# Antibody substitutions against a nuclear transport factor 2 family protein

The surface this antibody Fv covers has two parts: a helical patch with exposed hydrophobic side chains, and a set of strands rich in acidic residues. It belongs to a Streptomyces protein of the nuclear transport factor 2 family.

Target sequence: MTDTTDTTDTTDTTPVGVFNRCMELLLVNDIPTFLTLVHPDAVMEFPFTPPGRPRRIEGGEAVREYFMNYSRMMGTSEVTDLTVHETKDPEVLVIEFAGTSTATATGEQVDLAFVSVLRVRDGLVLHYRDYWNPLTTLALSNEALPGAEV

Starting antibody: VH: EVQLVQSGAEVKKPGASVKVSCKASGYSFKLYYVHWVRQAPGQGLEWIGGILPYTGKTKYRQKFQGRVTMTADTSTSTVYMELSSLRSEDTAVYYCARRPLYRVSPKGERALDVWGQGTLVTVSS VL: DVQVTQSPSSLSASVGDRVTITCRSSQSLLNGLGRNKLSWYLHKPGKAPQLLIYEASNRASGVPDRFSGSGSGTDFTLTISSLQPEDFATYYCMQDKTSLLTFGQGTKVEIK

Computed backbone of the complex, before any changes:
């Protein structure tokens, strides 16, 4: 439905504008529209991923497949605090997240924190690097971090 | 200018319902929670619940679960709180207040930063 | 369920006095990013509550610097360094670490 009386629906193609629009779409699980904001050559990276899980997802189709499982990936996790930092690189944002989740084995609440680096170019998400904390994943599953030593 | 403007005072009988509105202006309505807080005479502030208007998702304090319904009309930037099965203990001033979903540093106050003017609801026989 | 409890419930003070109000939480209000999710509000009869302090120690826009907040984890303090006539009000702490917000019971600051 097109509203012909209102120009307030303008697209903000800055990185913050694109981030805001992505958040709005993900909040209502409008994945098809969200993916129109993702560059066809987009890359997602997970530098702190434990062994056996992907470190890098390349291309818009792979990103689509990743986000088809978005709600399942969140599980019992809830993001409760989020801060967007603009950087001197006009394409790049740093986003800090805090939240909570419930450990499967104990029923204990676990505090979450992670950081993402987002690059937006020409109004599209080009690169998203998610520095999620693998210690939190291990705490939730009650497993030791591979290679951890005293 | 950022504002939350609430509907006017209400007088109700026990057992009735009341629906209070909170109209937002001057900010990005979709990216803020709206919370409802009341103060009964001689009492402190009491959180009732909150809504994220764009998703319609709500959370309510346990004691109000089953009696309170919060809704939003995003086309008019208005949030509603309906409280049913009213009792004399529900006599209070009801406030709406916003809280940002997130902030863009260095600005933004992750708290109940803007409040409506309040709506007196009186429940009397 | 996170509970927050204020002390004292009321106090009497004169203009110019230093006033200290405490708030204790049943659980730590530090989140995963090290932010204390506690705020302080001022409330006068007939007016809407007003945000004073957020994240334990940050003054909200327009709030005079005689108001300061401190503390971390479970124990928090609001200090008014020199009480002014407009500061006679009820003060509330509130936690928002969780999505179920909780107010303290309030501290009424009265003129002596």
């Amino acid at each position: 439905m097109t509203d012909t009386t209102d120009t307030t629906d303008t697209t903000d193609t800055t990185p913050v504008g694109v981030f805001n629009r992505c958040m709005e779409l993900l909040l209502v699980n409008d994945i098809p529209t969200f993916l129109t904001l993702v560059h066809p050559d987009a890359v997602m990276e997970f530098p702190f991923t434990p062994p056996g899980r992907p470190r890098r997802i390349e291309g818009g189709e792979a990103v689509r497949e990743y986000f088809m499982n978005y709600s399942r990936m969140m599980g019992t996790s809830e993001v409760t605090d989020l801060t967007v930092h603009e950087t001197k690189d006009p394409e790049v944002l740093v986003i800090e997240f805090a939240g909570t989740s419930t450990a499967t084995a104990t029923g204990e609440q676990v505090d979450l924190a992670f950081v993402s680096v987002l690059r937006v170019r020409d109004g599209l998400v080009l690169h998203y690097r998610d520095y999620w904390n693998p210690l939190t994943t291990l705490a939730l599953s009650n497993e030791a971090l591979p290679g951890a030593e005293v | 200018e950022v504002q939350l403007v609430q509907s006017g005072a209400e007088v109700k009988k026990p057992g009735a319902s009341v629906k209070v509105s909170c109209k937002a202006s001057g900010y990005s309505f979709k990216l803020y929670y709206v919370h409802w807080v009341r103060q009964a005479p001689g009492q402190g502030l009491e959180w009732i619940g909150g809504i994220l208007p764009y998703t319609g998702k709500t959370k309510y304090r346990q004691k109000f679960q089953g009696r309170v319904t919060m809704t939003a009309d995003t086309s008019t930037s208005t949030v509603y709180m309906e409280l049913s099965s009213l009792r004399s203990e529900d006599t209070a001033v009801y406030y709406c207040a916003r809280r940002p979903l997130y902030r863009v540093s260095p600005k933004g106050e992750r708290a109940l930063d803007v409040w409506g003017q309040g709506t007196l609801v009186t429940v009397s026989s | 369920d996170v509970q927050v409890t204020q002390s004292p419930s009321s106090l009497s003070a004169s203009v110019g006095d230093r006033v200290t109000i405490t708030c204790r939480s049943s659980q730590s209000l530090l989140n995963g990013l090290g932010r204390n999710k506690l705020s302080w509000y001022l409330h006068k009869p007939g007016k809407a509550p007003q945000l004073l302090i957020y994240e334990a120690s940050n003054r909200a826009s327009g709030v005079p610097d005689r108001f300061s907040g401190s503390g971390s984890g479970t124990d928090f303090t609001l200090t008014i360094s020199s009480l002014q006539p407009e500061d006679f009000a009820t003060y509330y702490c509130m936690q928002d670490k969780t999505s179920l917000l909780t107010f303290g019971q309030g501290t009424k600051v009265e003129i002596k």

Antibody residues are marked HC (heavy chain) or LC (light chain) and numbered sequentially along each chain; unmarked residues are the target's. All structures, and the effects judged from their interfaces, are computed rather than measured. Each mutant is compared with the baseline, the best design so far.

## HC leucine 31 to proline and LC leucine 33 to aspartate

This pair is predicted to diminish binding sharply and is dropped. In the baseline, HC Leu31 rests against Asn20, and LC Leu33 covers Glu96, Phe97, Ala98 and Ala113. The mutant cannot be placed reliably on the target, so its contacts are unknown. Proline may distort its loop, and aspartate may be repelled by Glu96, but neither effect is isolated.

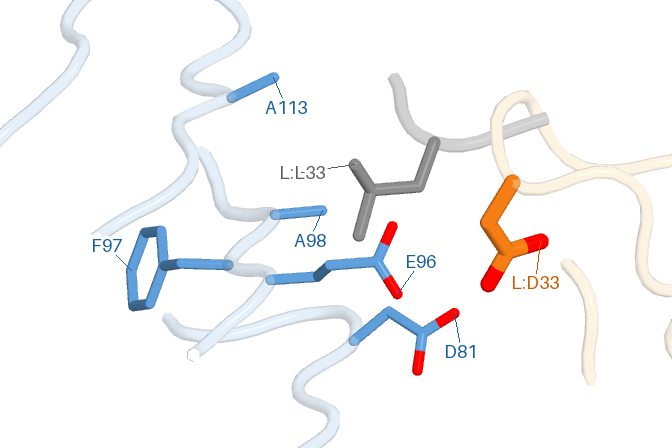
LC leucine 33 to aspartate, with the old side chain gray, the new one orange, and target residues including Glu96, Phe97, Ala98 and Ala113 blue. In every panel, a dashed line is a polar contact in that particular model; the discussion ignores those that don't recur across predictions.

## HC arginine 103 to lysine

Predicted binding is about the same, so arginine stays. Both residues lie against Thr83 and form backbone hydrogen bonds with Leu82 and Val84. Such bonds use main-chain atoms, which probably explains the tolerance.

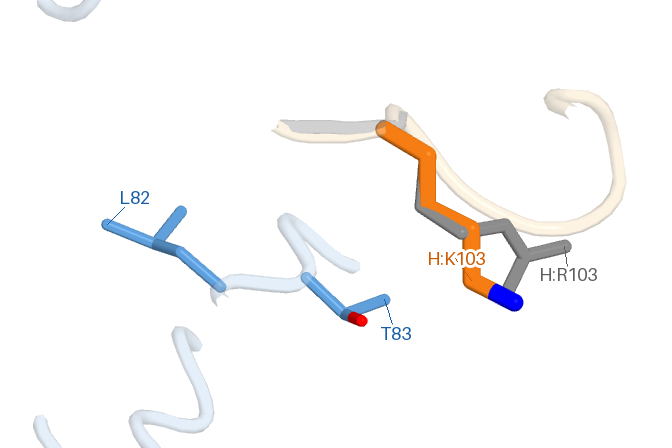
HC arginine 103 to lysine, beside Leu82 and Thr83.

## HC tyrosine 102 to phenylalanine

The substitution makes little predicted difference and is not kept. The ring still touches Phe19, Leu82 and Val84, but loses its Met23 contact and, lacking a hydroxyl, its hydrogen bond to Asn20. Those interactions apparently add little.

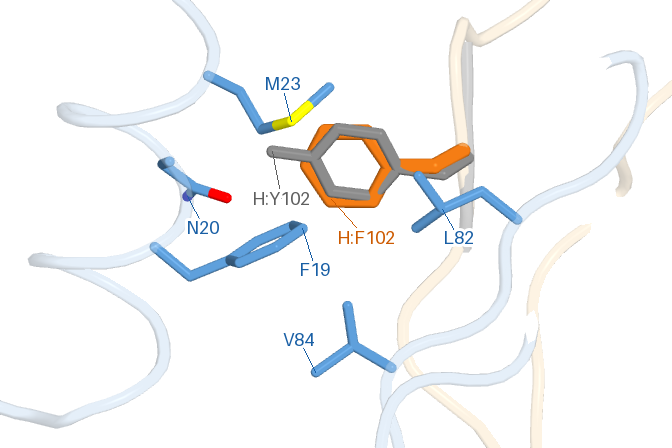
HC tyrosine 102 to phenylalanine, among Phe19, Asn20, Met23, Leu82 and Val84.

## HC serine 105 to glycine

Modelled binding holds steady, and the baseline stands. Glycine retains the backbone hydrogen bond with Val84 but gives up serine's contact with His85, suggesting that this contact is worth little.

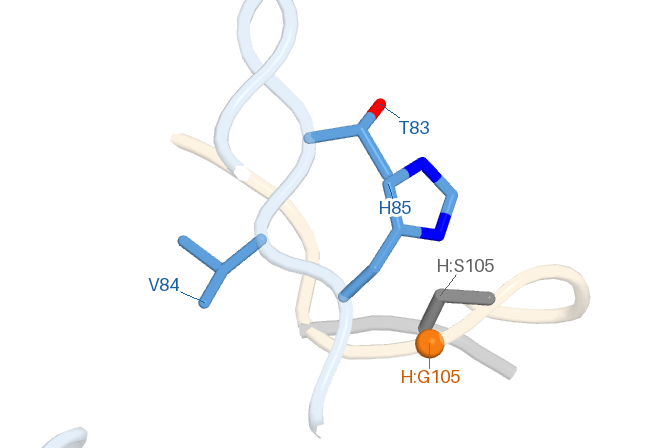
HC serine 105 to glycine, near Thr83, Val84 and His85.

## LC leucine 30 to phenylalanine

No appreciable change is predicted, and leucine remains. It only grazes Asp111, while phenylalanine finds no lasting contact, so the larger hydrophobic group seems to have nothing to cover.

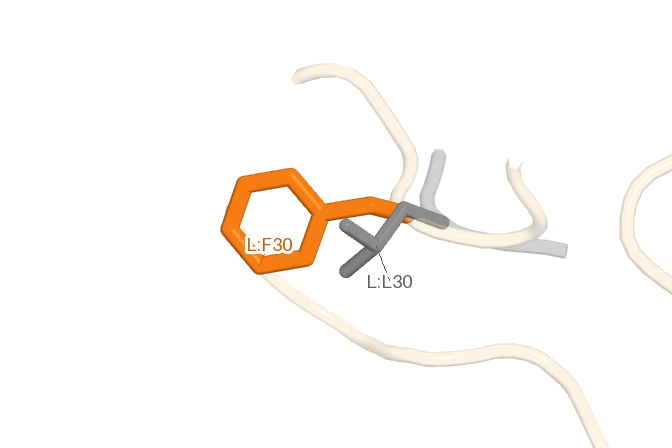
LC leucine 30 to phenylalanine, with no target residue close enough to show.

## HC serine 105 to threonine

This mutant is predicted to boost binding and becomes the baseline. Threonine preserves the Val84 backbone bond and the packing against His85, and adds a hydrogen bond to that histidine. Serine also has a hydroxyl, so threonine's extra methyl may help by orienting the group toward its partner.

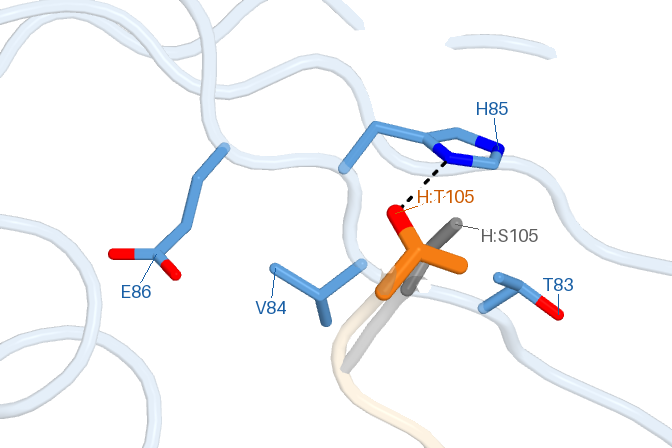
HC serine 105 to threonine, alongside Thr83, Val84, His85 and Glu86.

## HC tyrosine 54 to leucine and HC threonine 105 to glycine

Together these leave predicted binding level, and neither is adopted. HC Leu54 keeps tyrosine's contacts with Glu24 and Val28 and adds Leu27, while HC Gly105 loses His85. Elsewhere, HC Ser28 reaches Thr7, HC Leu31 leaves Asn20, and HC Lys30 parts from Glu24 and the like-charged Arg21. Gains may offset the loss of threonine, but the contributions cannot be separated.

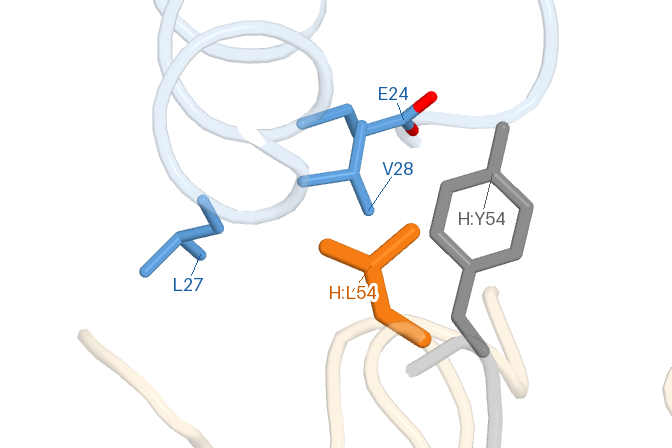
HC tyrosine 54 to leucine, beside Glu24, Leu27 and Val28.

## HC arginine 110 to asparagine and LC leucine 33 to arginine

The mutant is expected to bind much like the baseline, which stays. HC Asn110 replaces a salt bridge to Asp81 and a bond to the Thr80 backbone with a hydrogen bond to Asp81. LC Arg33 loses Ala113 but still covers Glu96, Phe97 and Ala98, adding a salt bridge to Glu96. LC Arg35 loses its bond to Thr83. The long hydrocarbon stem of LC Arg33 may partly stand in for leucine.

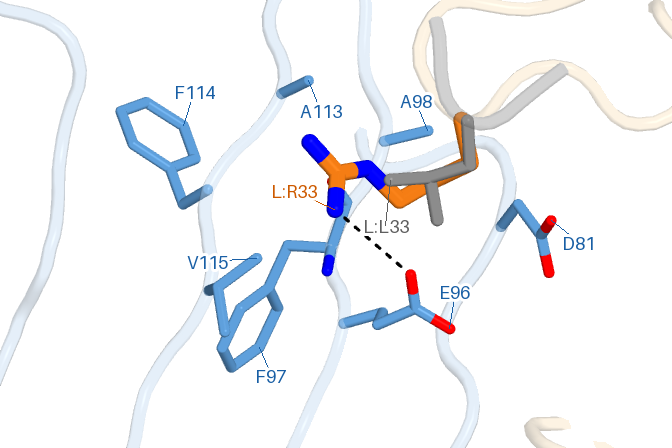
LC leucine 33 to arginine, near Glu96, Phe97, Ala98 and Ala113.

## HC arginine 103 to lysine, with HC Thr105 present

Lysine again has no clear predicted effect and is set aside. The Thr83 contact and backbone bonds to Leu82 and Val84 all persist.

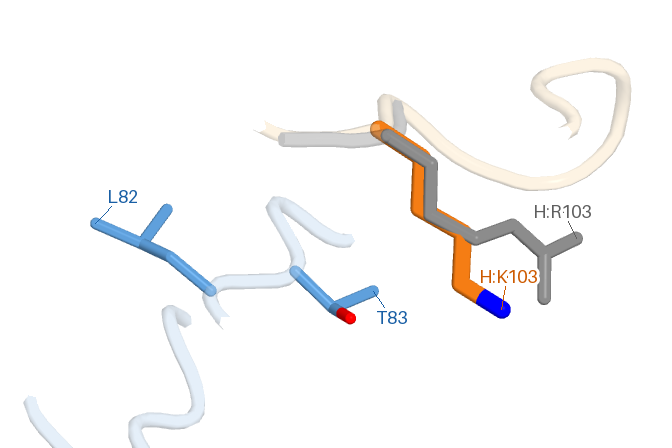
HC arginine 103 to lysine, next to Leu82 and Thr83.

## HC threonine 105 to isoleucine and LC leucine 33 to glycine

The combination is predicted to diminish binding and is discarded. HC Ile105 touches Thr83 and His85 and forms backbone bonds with Val84 and Glu86, but has no hydroxyl to offer His85. LC Gly33 abandons the patch around Ala98 that leucine covers. Either loss, or both, could be responsible.

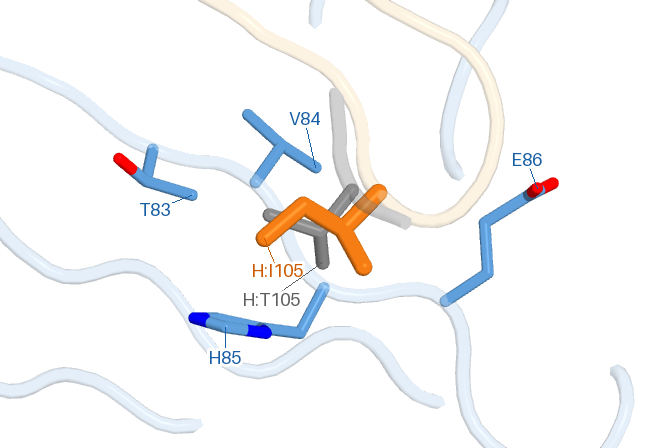
HC threonine 105 to isoleucine, alongside Thr83, Val84, His85 and Glu86.

## LC glutamate 55 to arginine

Reversing this charge leaves computed binding essentially unchanged, so glutamate is retained. The substitution removes a negative charge near Asp81, but arginine makes no stable target contact. HC Thr105 gains a bond to the Val84 backbone, while HC Arg110 loses its salt bridge to Asp81, perhaps cancelling any benefit.

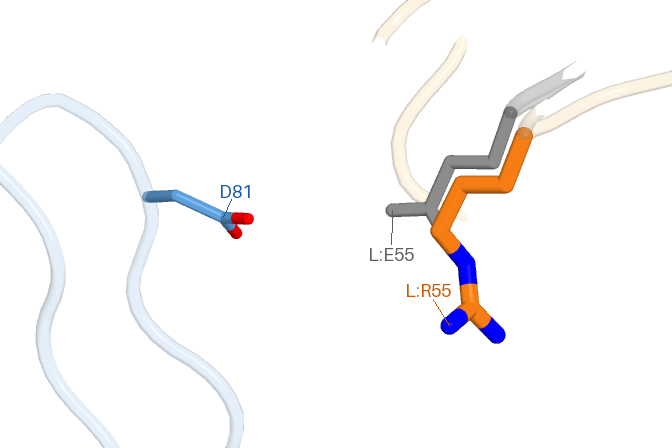
LC glutamate 55 to arginine, shown with Asp81.

## HC tyrosine 102 to threonine and LC leucine 30 to glutamine

These substitutions are predicted to boost binding, and both enter the baseline. HC Thr102 keeps only Leu82 of tyrosine's partners, and LC Gln30, like leucine, just brushes Asp111.

The antibody also shifts on the target. HC Arg99 gains a salt bridge to Asp81 and a bond to the Thr80 backbone, and HC Leu101 moves from Leu27 to Thr80. Hydrogen bonds from HC Arg110 to Thr80 and from LC Asn31 to Asp81 disappear. Removing the bulky ring may let the loop settle against the strands, although neither substitution is tested alone.

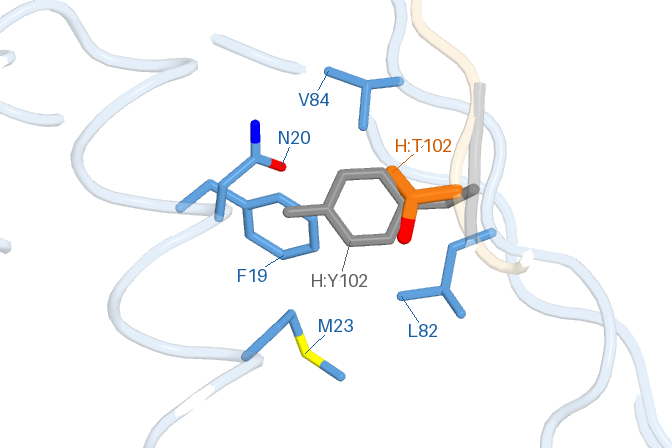
HC tyrosine 102 to threonine, with Phe19, Asn20, Met23, Leu82 and Val84.

## HC threonine 55 to valine and HC arginine 103 to tyrosine

Predicted binding scarcely moves, and neither is carried forward. HC Val55, shaped like threonine, still meets Leu27. HC Tyr103 preserves arginine's backbone bonds and Thr83 contact, again suggesting that the main chain matters most here. HC Val104 loses Val16, and HC Arg110 loses its packing against Asp81 and its bond to Leu82, at no evident net cost.

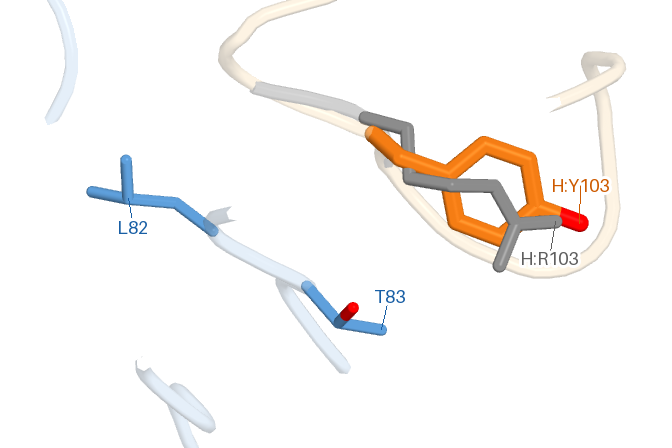
HC arginine 103 to tyrosine, beside Leu82 and Thr83.

## HC arginine 110 to leucine

Leucine is predicted to boost binding and is kept. It still lies against Asp81, but surrenders arginine's salt bridge there and its hydrogen bonds to Thr83 and the Leu82 backbone. Meanwhile HC Arg103 gains a bond to Thr83, HC Tyr33 bonds to Glu78, and LC Asn31 meets Ala98. With HC Arg99 and LC Lys37 pairing with Asp81, another positive charge may be redundant, and a smaller residue may let its neighbours fit better.

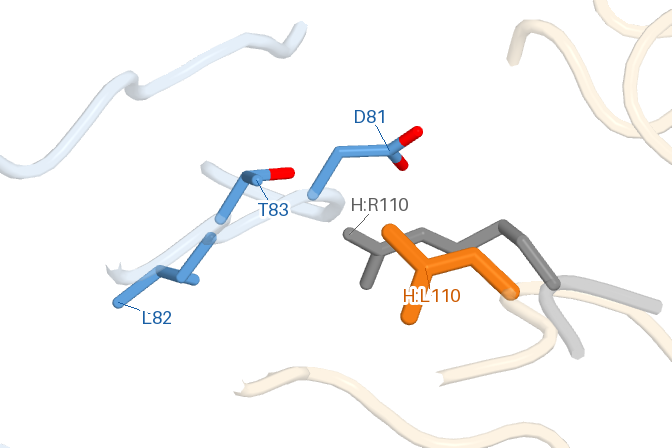
HC arginine 110 to leucine, near Asp81, Leu82 and Thr83.

## The resulting design and what the target favors

The best design carries HC Thr102, HC Thr105, HC Leu110 and LC Gln30, which together are predicted to boost binding greatly over the start.

Final antibody: VH: EVQLVQSGAEVKKPGASVKVSCKASGYSFKLYYVHWVRQAPGQGLEWIGGILPYTGKTKYRQKFQGRVTMTADTSTSTVYMELSSLRSEDTAVYYCARRPLTRVTPKGELALDVWGQGTLVTVSS VL: DVQVTQSPSSLSASVGDRVTITCRSSQSLQNGLGRNKLSWYLHKPGKAPQLLIYEASNRASGVPDRFSGSGSGTDFTLTISSLQPEDFATYYCMQDKTSLLTFGQGTKVEIK

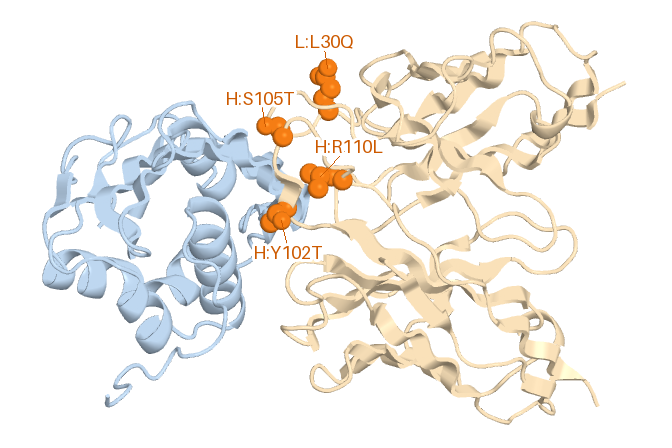
The whole final complex, with the target pale blue, the antibody pale orange and the substituted side chains as orange spheres.

The predictions favor a binder whose HC residues 101 to 105 pair backbone to backbone with the strand at Leu82 and Val84. HC position 103 accepts arginine, lysine or tyrosine, whereas HC position 105 does best with threonine, bonded to His85. A small threonine at HC position 102 is favored together with LC Gln30, and in that setting leucine is preferred to arginine at HC position 110.

Around this loop, the modelled interface meets acids with positive side chains: HC Lys59 at Glu78, HC Arg99 and LC Lys37 at Asp81, LC Arg35 at Glu96, and LC Lys97 at Asp111. Largely hydrophobic HC Leu31, HC Leu52 and HC Tyr54 cover the helical patch, and LC position 33 appears to need enough hydrocarbon to cover Ala98. The combinations to avoid are LC Asp33 with HC Pro31, and LC Gly33 with HC Ile105, though the blame within each pair remains uncertain.